The target is the Rieske iron-sulfur subunit of the cytochrome bc1 complex from Actinomycetes.

Target sequence: MAETSRRTLLVAAGLATVTGCAKYGEPKSTPAPAPANAILGKTEDIPVGGGVIFAPNQVVVTQPTKGSFKAFSSICTHLGCPVATVADGTINCDCHGSKYAIATGAVVAGPAPRPLPPKQITISGDSITLT

Starting nanobody, numbered sequentially along the chain: QVQLQESGGGLVQAGGSLRLSCAASGNTSNIEHRGWYRQAPGKEREFVAGIFSDGLINYADSVKGRFTISRDNAKNTVYLQMNSLKPEDTAVYYCAVDVRESGNVAYAKQYWGQGTQVTVSS

Modelled complex:
């Protein structure tokens, strides 16, 4: 059942705005991360085999297999760009093309030199909380 | 502004070697990363090798053990020594550098060279 409600999270919305003219190189203030224990969203909103980027919290939540949820920093380890999409089994940074595995945060394609740091989440019912 | 000039591409037989160079000029004082990328016809550009300002180096899996990145900071130049070349290494090779104008900005500004063709014949 979950496959029919899968959300290709920010891929359609974020890139469809075409705000993604090549904006790399502009200085940007990064907001402080939201406090611990923030409610991120619902498990039903995380695609199986995919993920959702929660930009205000600097977290990406993935569901590599049904019922298995992972969370990682959404800040690329190359030079600090926010990751942009989750697609085809990877978390993708569009600045230089780094890619990370949705299950582990491990680097699949550089230039990123290190995995995305893991983040702690708690599932309570259908709610996902950053802890 | 930073300007990049790649050189050293050409035609080489499989098993051969080439050395690419990328000379940087202009405002080069705050380069945080120098990298080589390549793009074959009909494919996406992919990362090949990079060196951070602190000396950390990483390579794409497809080139590990065959390619070596190095730098000469006095000449503002980064090099890619390509050994044991294979036909699948055929691509336009691009140099890119990333410059942070201050240490507190969210991400560095990216500059790209024009590319140099590498063709590996069987």
């Amino acid at each position: 059942m979950a496959e029919t409600s899968r959300r290709t999270l920010l891929v359609a919305a974020g890139l469809a705005t075409v705000t993604g003219c090549a904006k790399y190189g502009e200085p940007k203030s990064t907001p402080a991360p939201a406090p611990a224990n923030a409610i991120l969203g619902k498990t039903e909103d995380i695609p199986v085999g995919g993920g959702v980027i929660f930009a205000p919290n600097q977290v990406v939540v993935t569901q590599p297999t049904k019922g298995s949820f992972k969370a990682f920093s959404s800040i690329c380890t190359h030079l600090g760009c926010p990751v942009a999409t989750v697609a085809d089994g990877t978390i993708n940074c569009d600045c230089h093309g780094s890619k990370y595995a949705i299950a582990t945060g491990a680097v699949v394609a550089g230039p990123a030199p290190r995995p995305l740091p893991p983040k702690q989440i708690t599932i309570s019912g259908d709610s996902i909380t950053l802890t | 502004q930073v300007q990049l000039q790649e050189s050293g591409g050409g035609l080489v037989q499989a098993g051969g070697s080439l050395r690419l160079s990328c000379a940087a000029s202009g405002n080069t004082s705050n380069i945080e990363h120098r990298g080589w990328y390549r793009q074959a016809p009909g494919k996406e550009r992919e990362f090949v090798a990079g060196i951070f300002s602190d000396g950390l180096i990483n390579y794409a899996d497809s080139v590990k053990g065959r390619f070596t990145i190095s730098r000469d900071n006095a000449k503002n130049t980064v090099y890619l020594q390509m050994n044991s070349l294979k036909p699948e290494d055929t691509a336009v090779y691009y140099c890119a550098v990333d410059v942070r104008e201050s240490g507190n900005v969210a991400y560095a500004k990216q500059y790209w060279g024009q590319g140099t063709q590498v063709t590996v014949s069987s």

All structures and outcomes here come from computation rather than laboratory measurement.

The first design combines N30G and R34Y in the binder's CDR1, and the prediction is essentially unchanged. Neither position makes steady contact with the target before or after mutation, which probably explains the indifference. The binder shifts and its Q110 loses a hydrogen bond to target H96, at no evident net cost. The starting nanobody remains the template, the sequence on which new mutations are made.

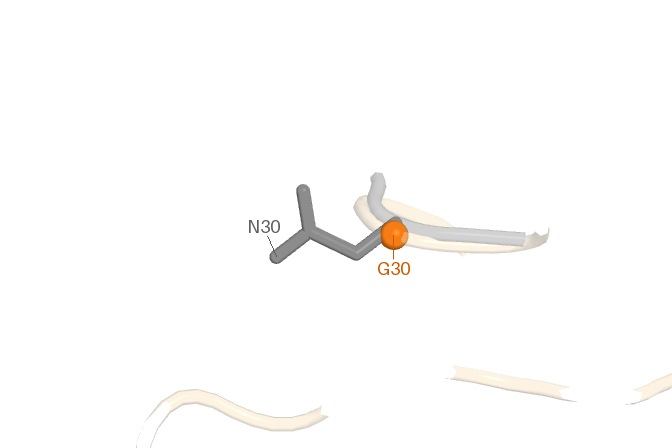
N30G, with the old binder laid onto the new pose, has no target residue near enough to draw; close-ups show old side chains in gray, new ones in orange and target residues in blue. In every panel, a dashed line is a polar contact in that particular model; only those that persist from model to model count as bonds in the text.

F52K, in CDR2, brings a large predicted loss. In the template, the phenylalanine lies against target H78 and P113, an aromatic face meeting two other rings. With lysine, no reliable binding pose emerges. A flexible chain ending in a charge is presumably a poor substitute for that flat surface.

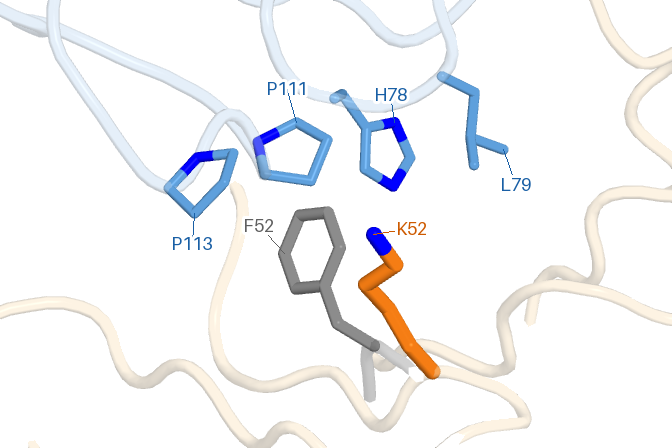
F52K is shown with target H78, L79, P111 and P113.

Leucine at the same position, F52L, also gives a large predicted loss. The side chain stays hydrophobic, yet the binder can no longer be placed with confidence. This suggests that target H78 and P113 need more than a greasy neighbour, and that the reach and flatness of the ring matter.

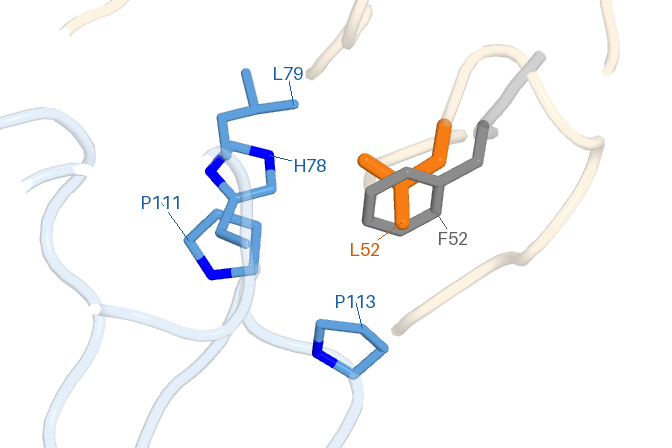
F52L appears beside target H78, L79, P111 and P113.

With F52D, the predicted loss is again large. Aspartate removes the ring that met target H78 and P113, and the model finds no convincing complex. A short carboxylate would probably leave a gap here while being costly to shield from water. The template keeps F52.

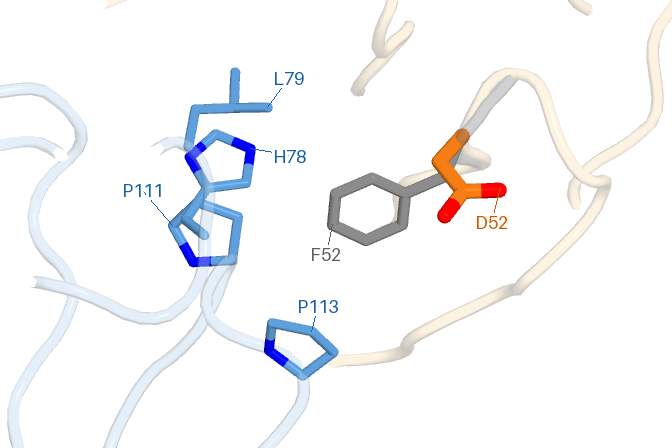
F52D is laid onto the template's pose, among target H78, L79, P111 and P113.

Pairing N58M in CDR2 with V105Y in CDR3 produces a large predicted loss. The binder's N58 hydrogen-bonds to the backbone of target P111 and A112, whereas V105 has no steady partner. Methionine cannot reproduce the amide's bonds, making it the likelier culprit, but the mutations come together and the resulting pose is too uncertain to separate them.

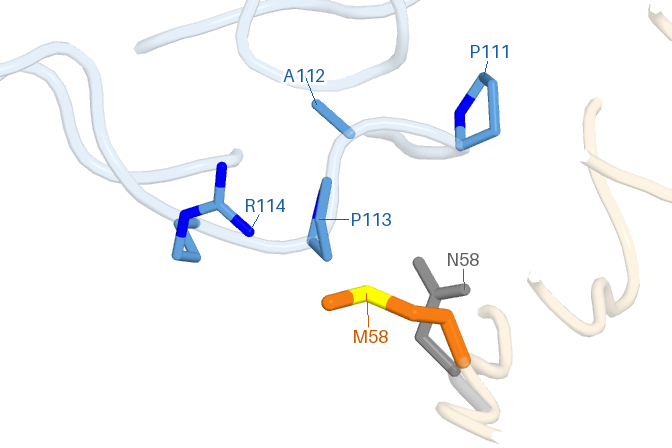
N58M is superimposed on the template's pose near target P111, A112, P113 and R114.

D98N, in CDR3, leads to a large predicted loss. The aspartate rests against target L79 and H96 and hydrogen-bonds to H96. Asparagine is almost the same size, but leaves the binder without a dependable pose. I would infer that this histidine-bearing patch favors the negative charge, or the pair of acceptor oxygens, that a carboxylate provides.

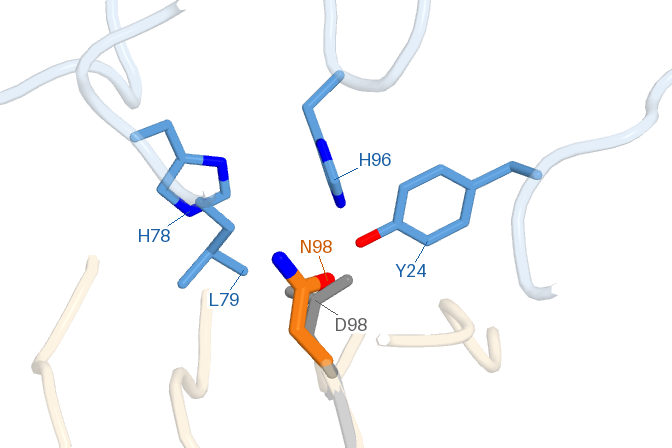
D98N is placed on the template's pose with target Y24, H78, L79 and H96.

The next design carries F52G and R100P, and its predicted loss is large. In the template, F52 covers target H78 and P113, and R100 in CDR3 hydrogen-bonds to the backbone of target L79. Glycine removes the ring, proline may constrain the loop, and no trustworthy arrangement results. The earlier mutations at 52 suggest that losing the ring could suffice, so we learn little about position 100.

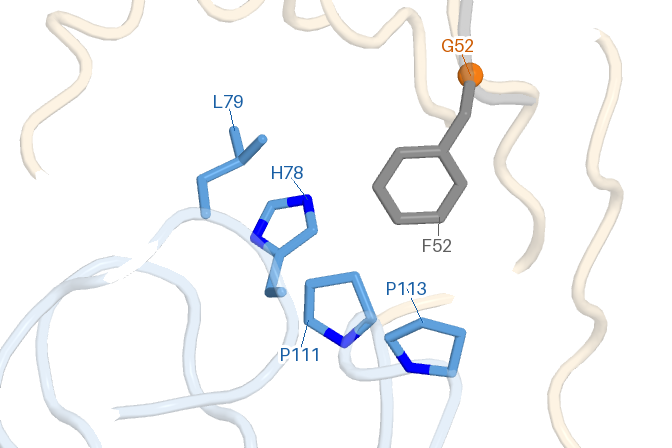
F52G is overlaid on the template's pose beside target H78, L79, P111 and P113.

Y107F, in CDR3, leaves the prediction about level. The tyrosine leans on target C81; the phenylalanine keeps that contact and, in a shifted pose, also reaches P82. The ring seems to do the work here, with the hydroxyl dispensable. As there is no clear gain, the template retains Y107.

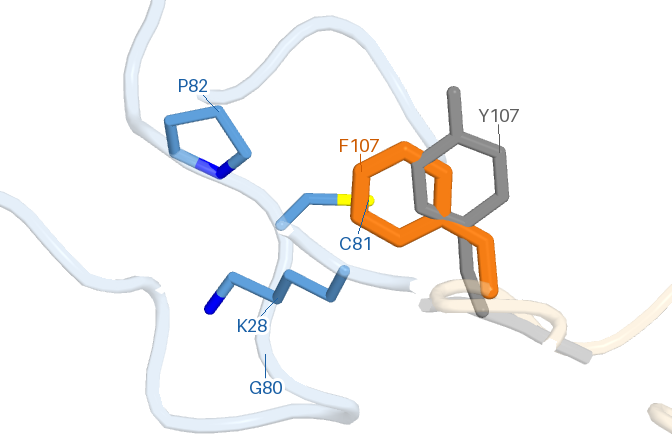
Y107F, with the old binder laid onto the new pose, is shown with target K28, G80, C81 and P82.

F52Y yields a predicted gain. The ring still meets target H78 and P113 and now touches L79, while the new hydroxyl allows hydrogen bonds to H78 and the backbone of P111. The pose adjusts around it: binder D98 gains a hydrogen bond to target H78, binder H33 loses its own, and binder Q110 loses its bond to target H96. Tyrosine plausibly works because it adds polar contacts while preserving the aromatic face. This design becomes the template.

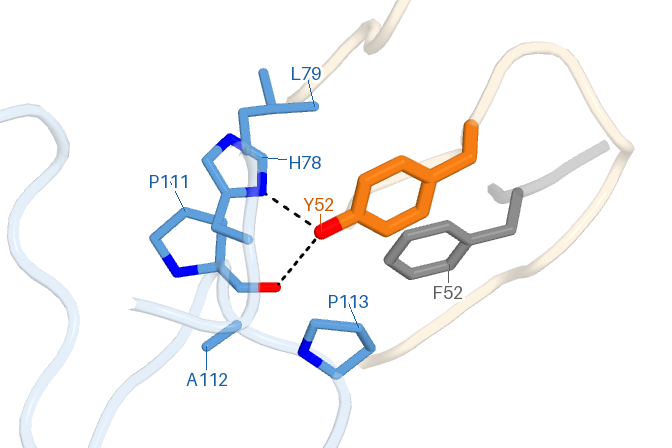
F52Y is drawn with target H78, L79, P111, A112 and P113.

Combining E32D in CDR1 with the reversion Y52F gives a large predicted loss. Binder residue 32 only grazes target L79 in either form. F52 keeps the packing against target H78, L79 and P113 but gives up the tyrosine's hydrogen bonds. As the pose shifts, the bond to target H78 passes from binder D98 back to H33, which also touches target L79, and binder Q110 regains its bond to target H96. The reversion undoes the previous gain, and the shorter acid may add a cost, though its contacts do not show why.

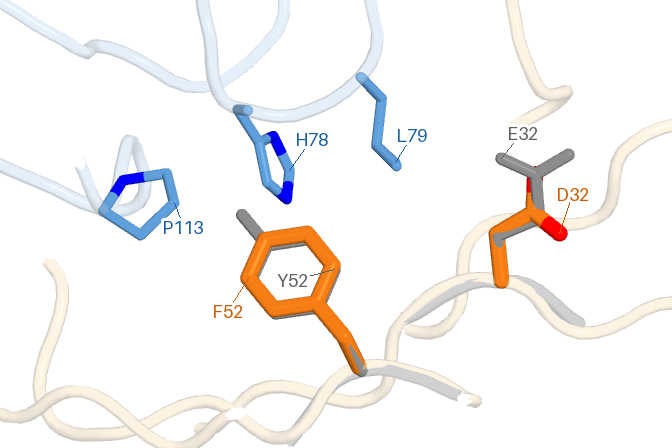
Y52F and E32D, with the old binder laid onto the new pose, appear with target H78, L79 and P113.

D98Y together with Y107F incurs a large predicted loss. In the template, D98 hydrogen-bonds to target H78 and lies against L79, while Y107 covers target C81, P82 and C95. The variant has no well-defined pose. Since Y107F alone is neutral on the earlier template, suspicion falls on replacing the small acid with a bulky ring, although D98Y is not tested alone.

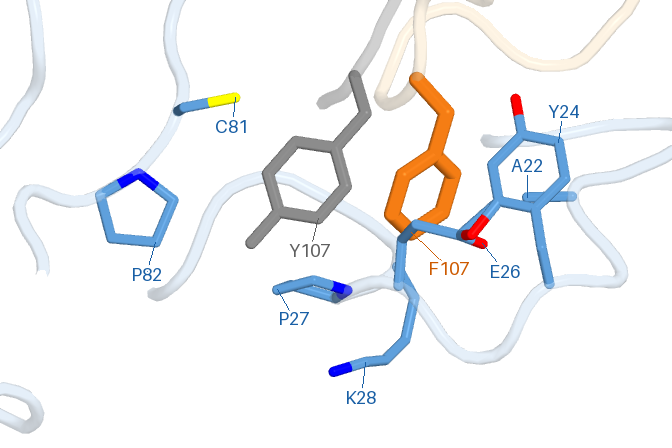
Y107F is set on the template's pose near target residues including Y24, K28, C81 and P82.

For R100Y with A106M, both in CDR3, the result is a large predicted loss. The template's R100 bonds to the backbone of target L79, and its A106 just brushes target L79, G80 and C81. A rigid ring and a longer side chain might crowd this part of the loop, but without a credible pose neither mutation can be singled out.

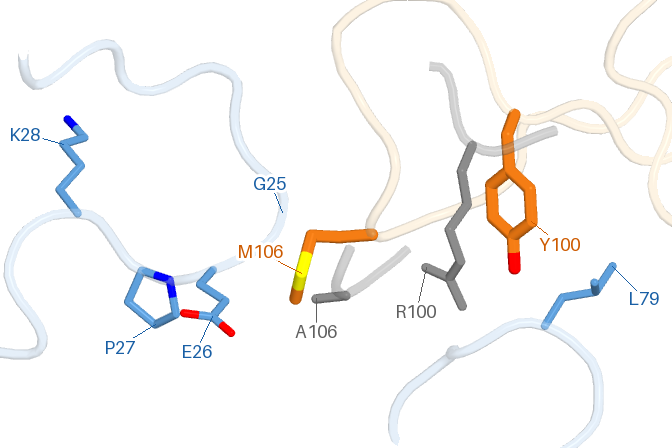
A106M and R100Y are shown with target G25, E26, P27, K28 and L79.

H33Y in CDR1 and N104Y in CDR3 together give a predicted loss. Y33 keeps the histidine's contact with target H78 and extends to P111, while Y104 skims target E26, where the asparagine had no stable contact. Binder D98 gains packing against target H96, but binder N58 loses its hydrogen bond to the backbone of target A112. The added packing may not repay that disturbance, though the share of each mutation is unresolved.

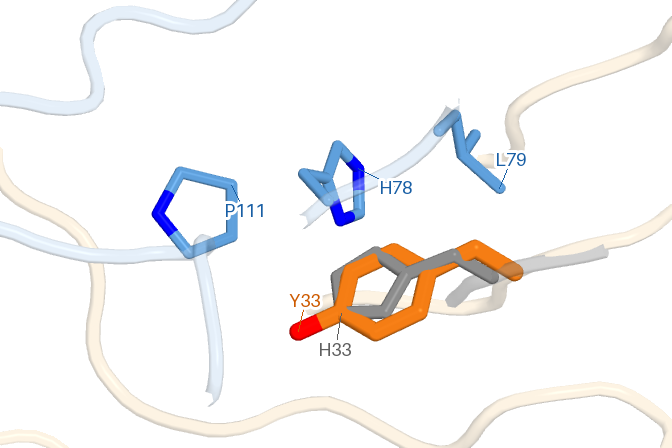
H33Y is seen alongside target H78, L79 and P111.

Y52F paired with R100N delivers a predicted gain. F52 still sits against target H78, L79 and P113 without the hydroxyl's bonds, and N100 gives up the arginine's bond to the L79 backbone, making no steady contact at all. The new contacts arise elsewhere as the pose shifts: binder E32 and V105 settle against target L79, and binder A106 against target G80. This design becomes the template. It differs from the starting nanobody only by R100N, so its advantage over that sequence belongs to this mutation. Perhaps the smaller, neutral side chain lets the surrounding loops close around L79.

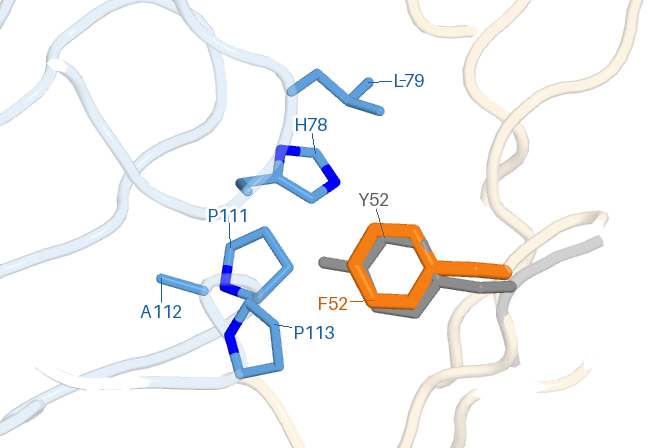
Y52F is pictured with target H78, L79, P111, A112 and P113.

A108G, in CDR3, causes a large predicted loss. The alanine's backbone hydrogen-bonds to target H96, whereas glycine holds no lasting contact. Glycine has the same backbone groups, so added flexibility is a plausible cause. The binder also loses the D98 bond to target H78 and the packing of E32 on target L79 and Y107 on target C81. New contacts from binder E32, F52 and S53 to target Y24 do not compensate.

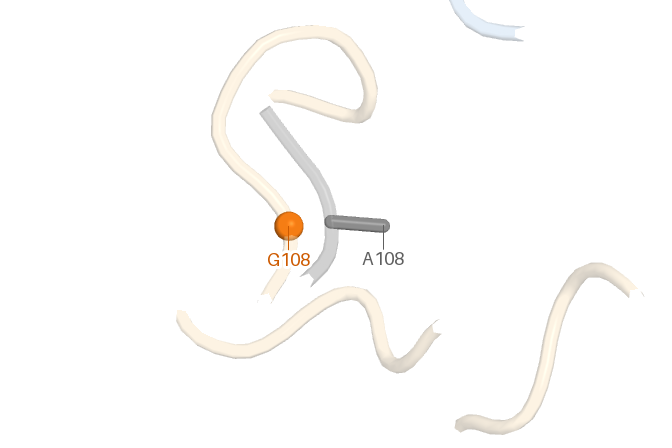
A108G is shown with the old binder laid onto the new pose and no target residue close enough to draw.

A large predicted loss follows from N58V. Valine preserves the asparagine's packing against target P113 but cannot make its hydrogen bonds to the backbone of P111 and A112. Binder V105 also comes away from target L79. This single mutation points to the amide as the valuable feature at 58, probably because exposed backbone needs a polar partner.

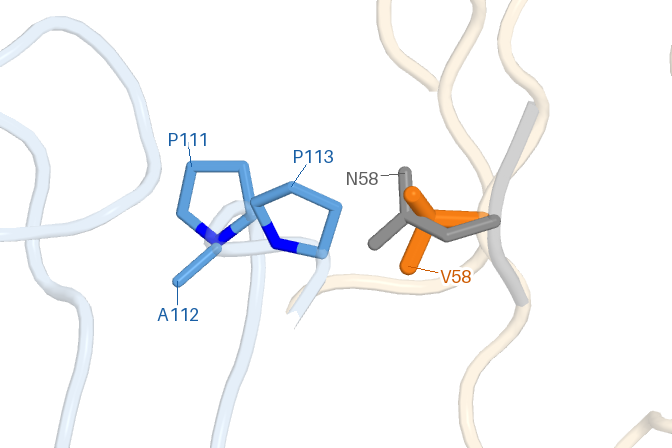
N58V is displayed next to target P111, A112 and P113.

Introducing V105D and Y107I into CDR3 results in a large predicted loss. The template's V105 lies on target L79 and its Y107 on target C81 and C95, while the variant cannot be positioned reliably. A charge beside leucine and a branched chain in place of a broad ring could each be harmful, and this design cannot distinguish them.

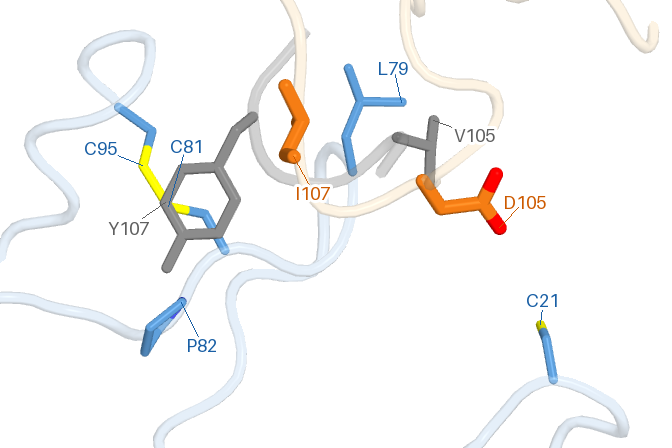
Y107I and V105D are laid onto the template's pose with target C21, L79, C81, P82 and C95.

H33E comes out as a large predicted loss. The histidine packs against target H78, and glutamate trades that contact for a hydrogen bond to the same residue. Meanwhile binder E32 leaves target L79, and binder F52 and L56 both leave target P113. The new bond seems to come at the expense of packing across the site, and the template keeps H33.

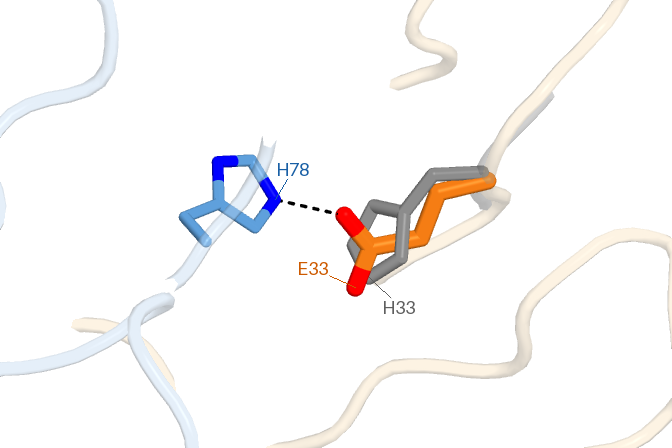
H33E, with the old binder laid onto the new pose, is drawn beside target H78.

The best design overall is the one made by Y52F and R100N, whose only net change is R100N. It shows a large predicted gain over the starting nanobody, and its interface is modelled with confidence.

Final sequence: QVQLQESGGGLVQAGGSLRLSCAASGNTSNIEHRGWYRQAPGKEREFVAGIFSDGLINYADSVKGRFTISRDNAKNTVYLQMNSLKPEDTAVYYCAVDVNESGNVAYAKQYWGQGTQVTVSS

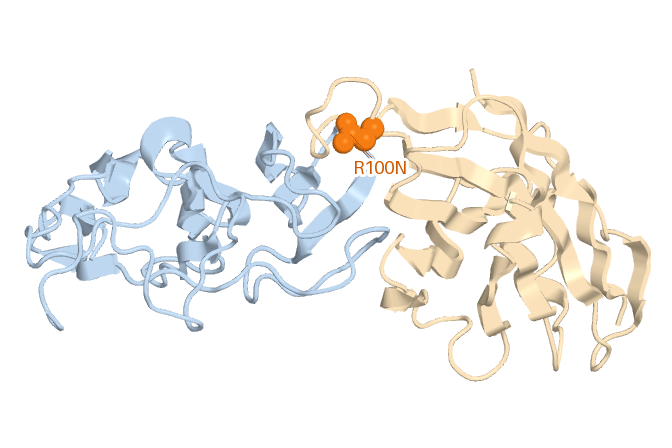
The whole final complex has the target in pale blue, the binder in pale orange and the R100N side chain as orange spheres.

The predictions favor a binder that covers the target loops at H78 to P82, C95 to H96 and G110 to R114 with close packing and well-placed hydrogen bonds. Binder position 52 needs an aromatic ring against target H78, L79 and P113. Phenylalanine and tyrosine both serve; tyrosine is preferred alongside R100 and is untested with N100. Position 58 favors asparagine for the backbone of target P111 and A112, with the binder's framework F47 on target G110 and P111 and its L56 on target P113. Near the target histidines, the preferences are aspartate at 98, histidine at 33 and alanine at 108, whose backbone bonds to target H96 while binder Q110 packs against it.

Around target L79 to C81, the predictions favor packing from binder E32, V105 and A106, a ring at 107, and asparagine over arginine at 100, even though it holds no steady contact. They argue against a nonaromatic residue at 52, a hydrophobic one at 58, removing the charge at 98, glutamate at 33 and glycine at 108. An added contact is best judged by what happens to its neighbours, especially the packing around target L79 and P113.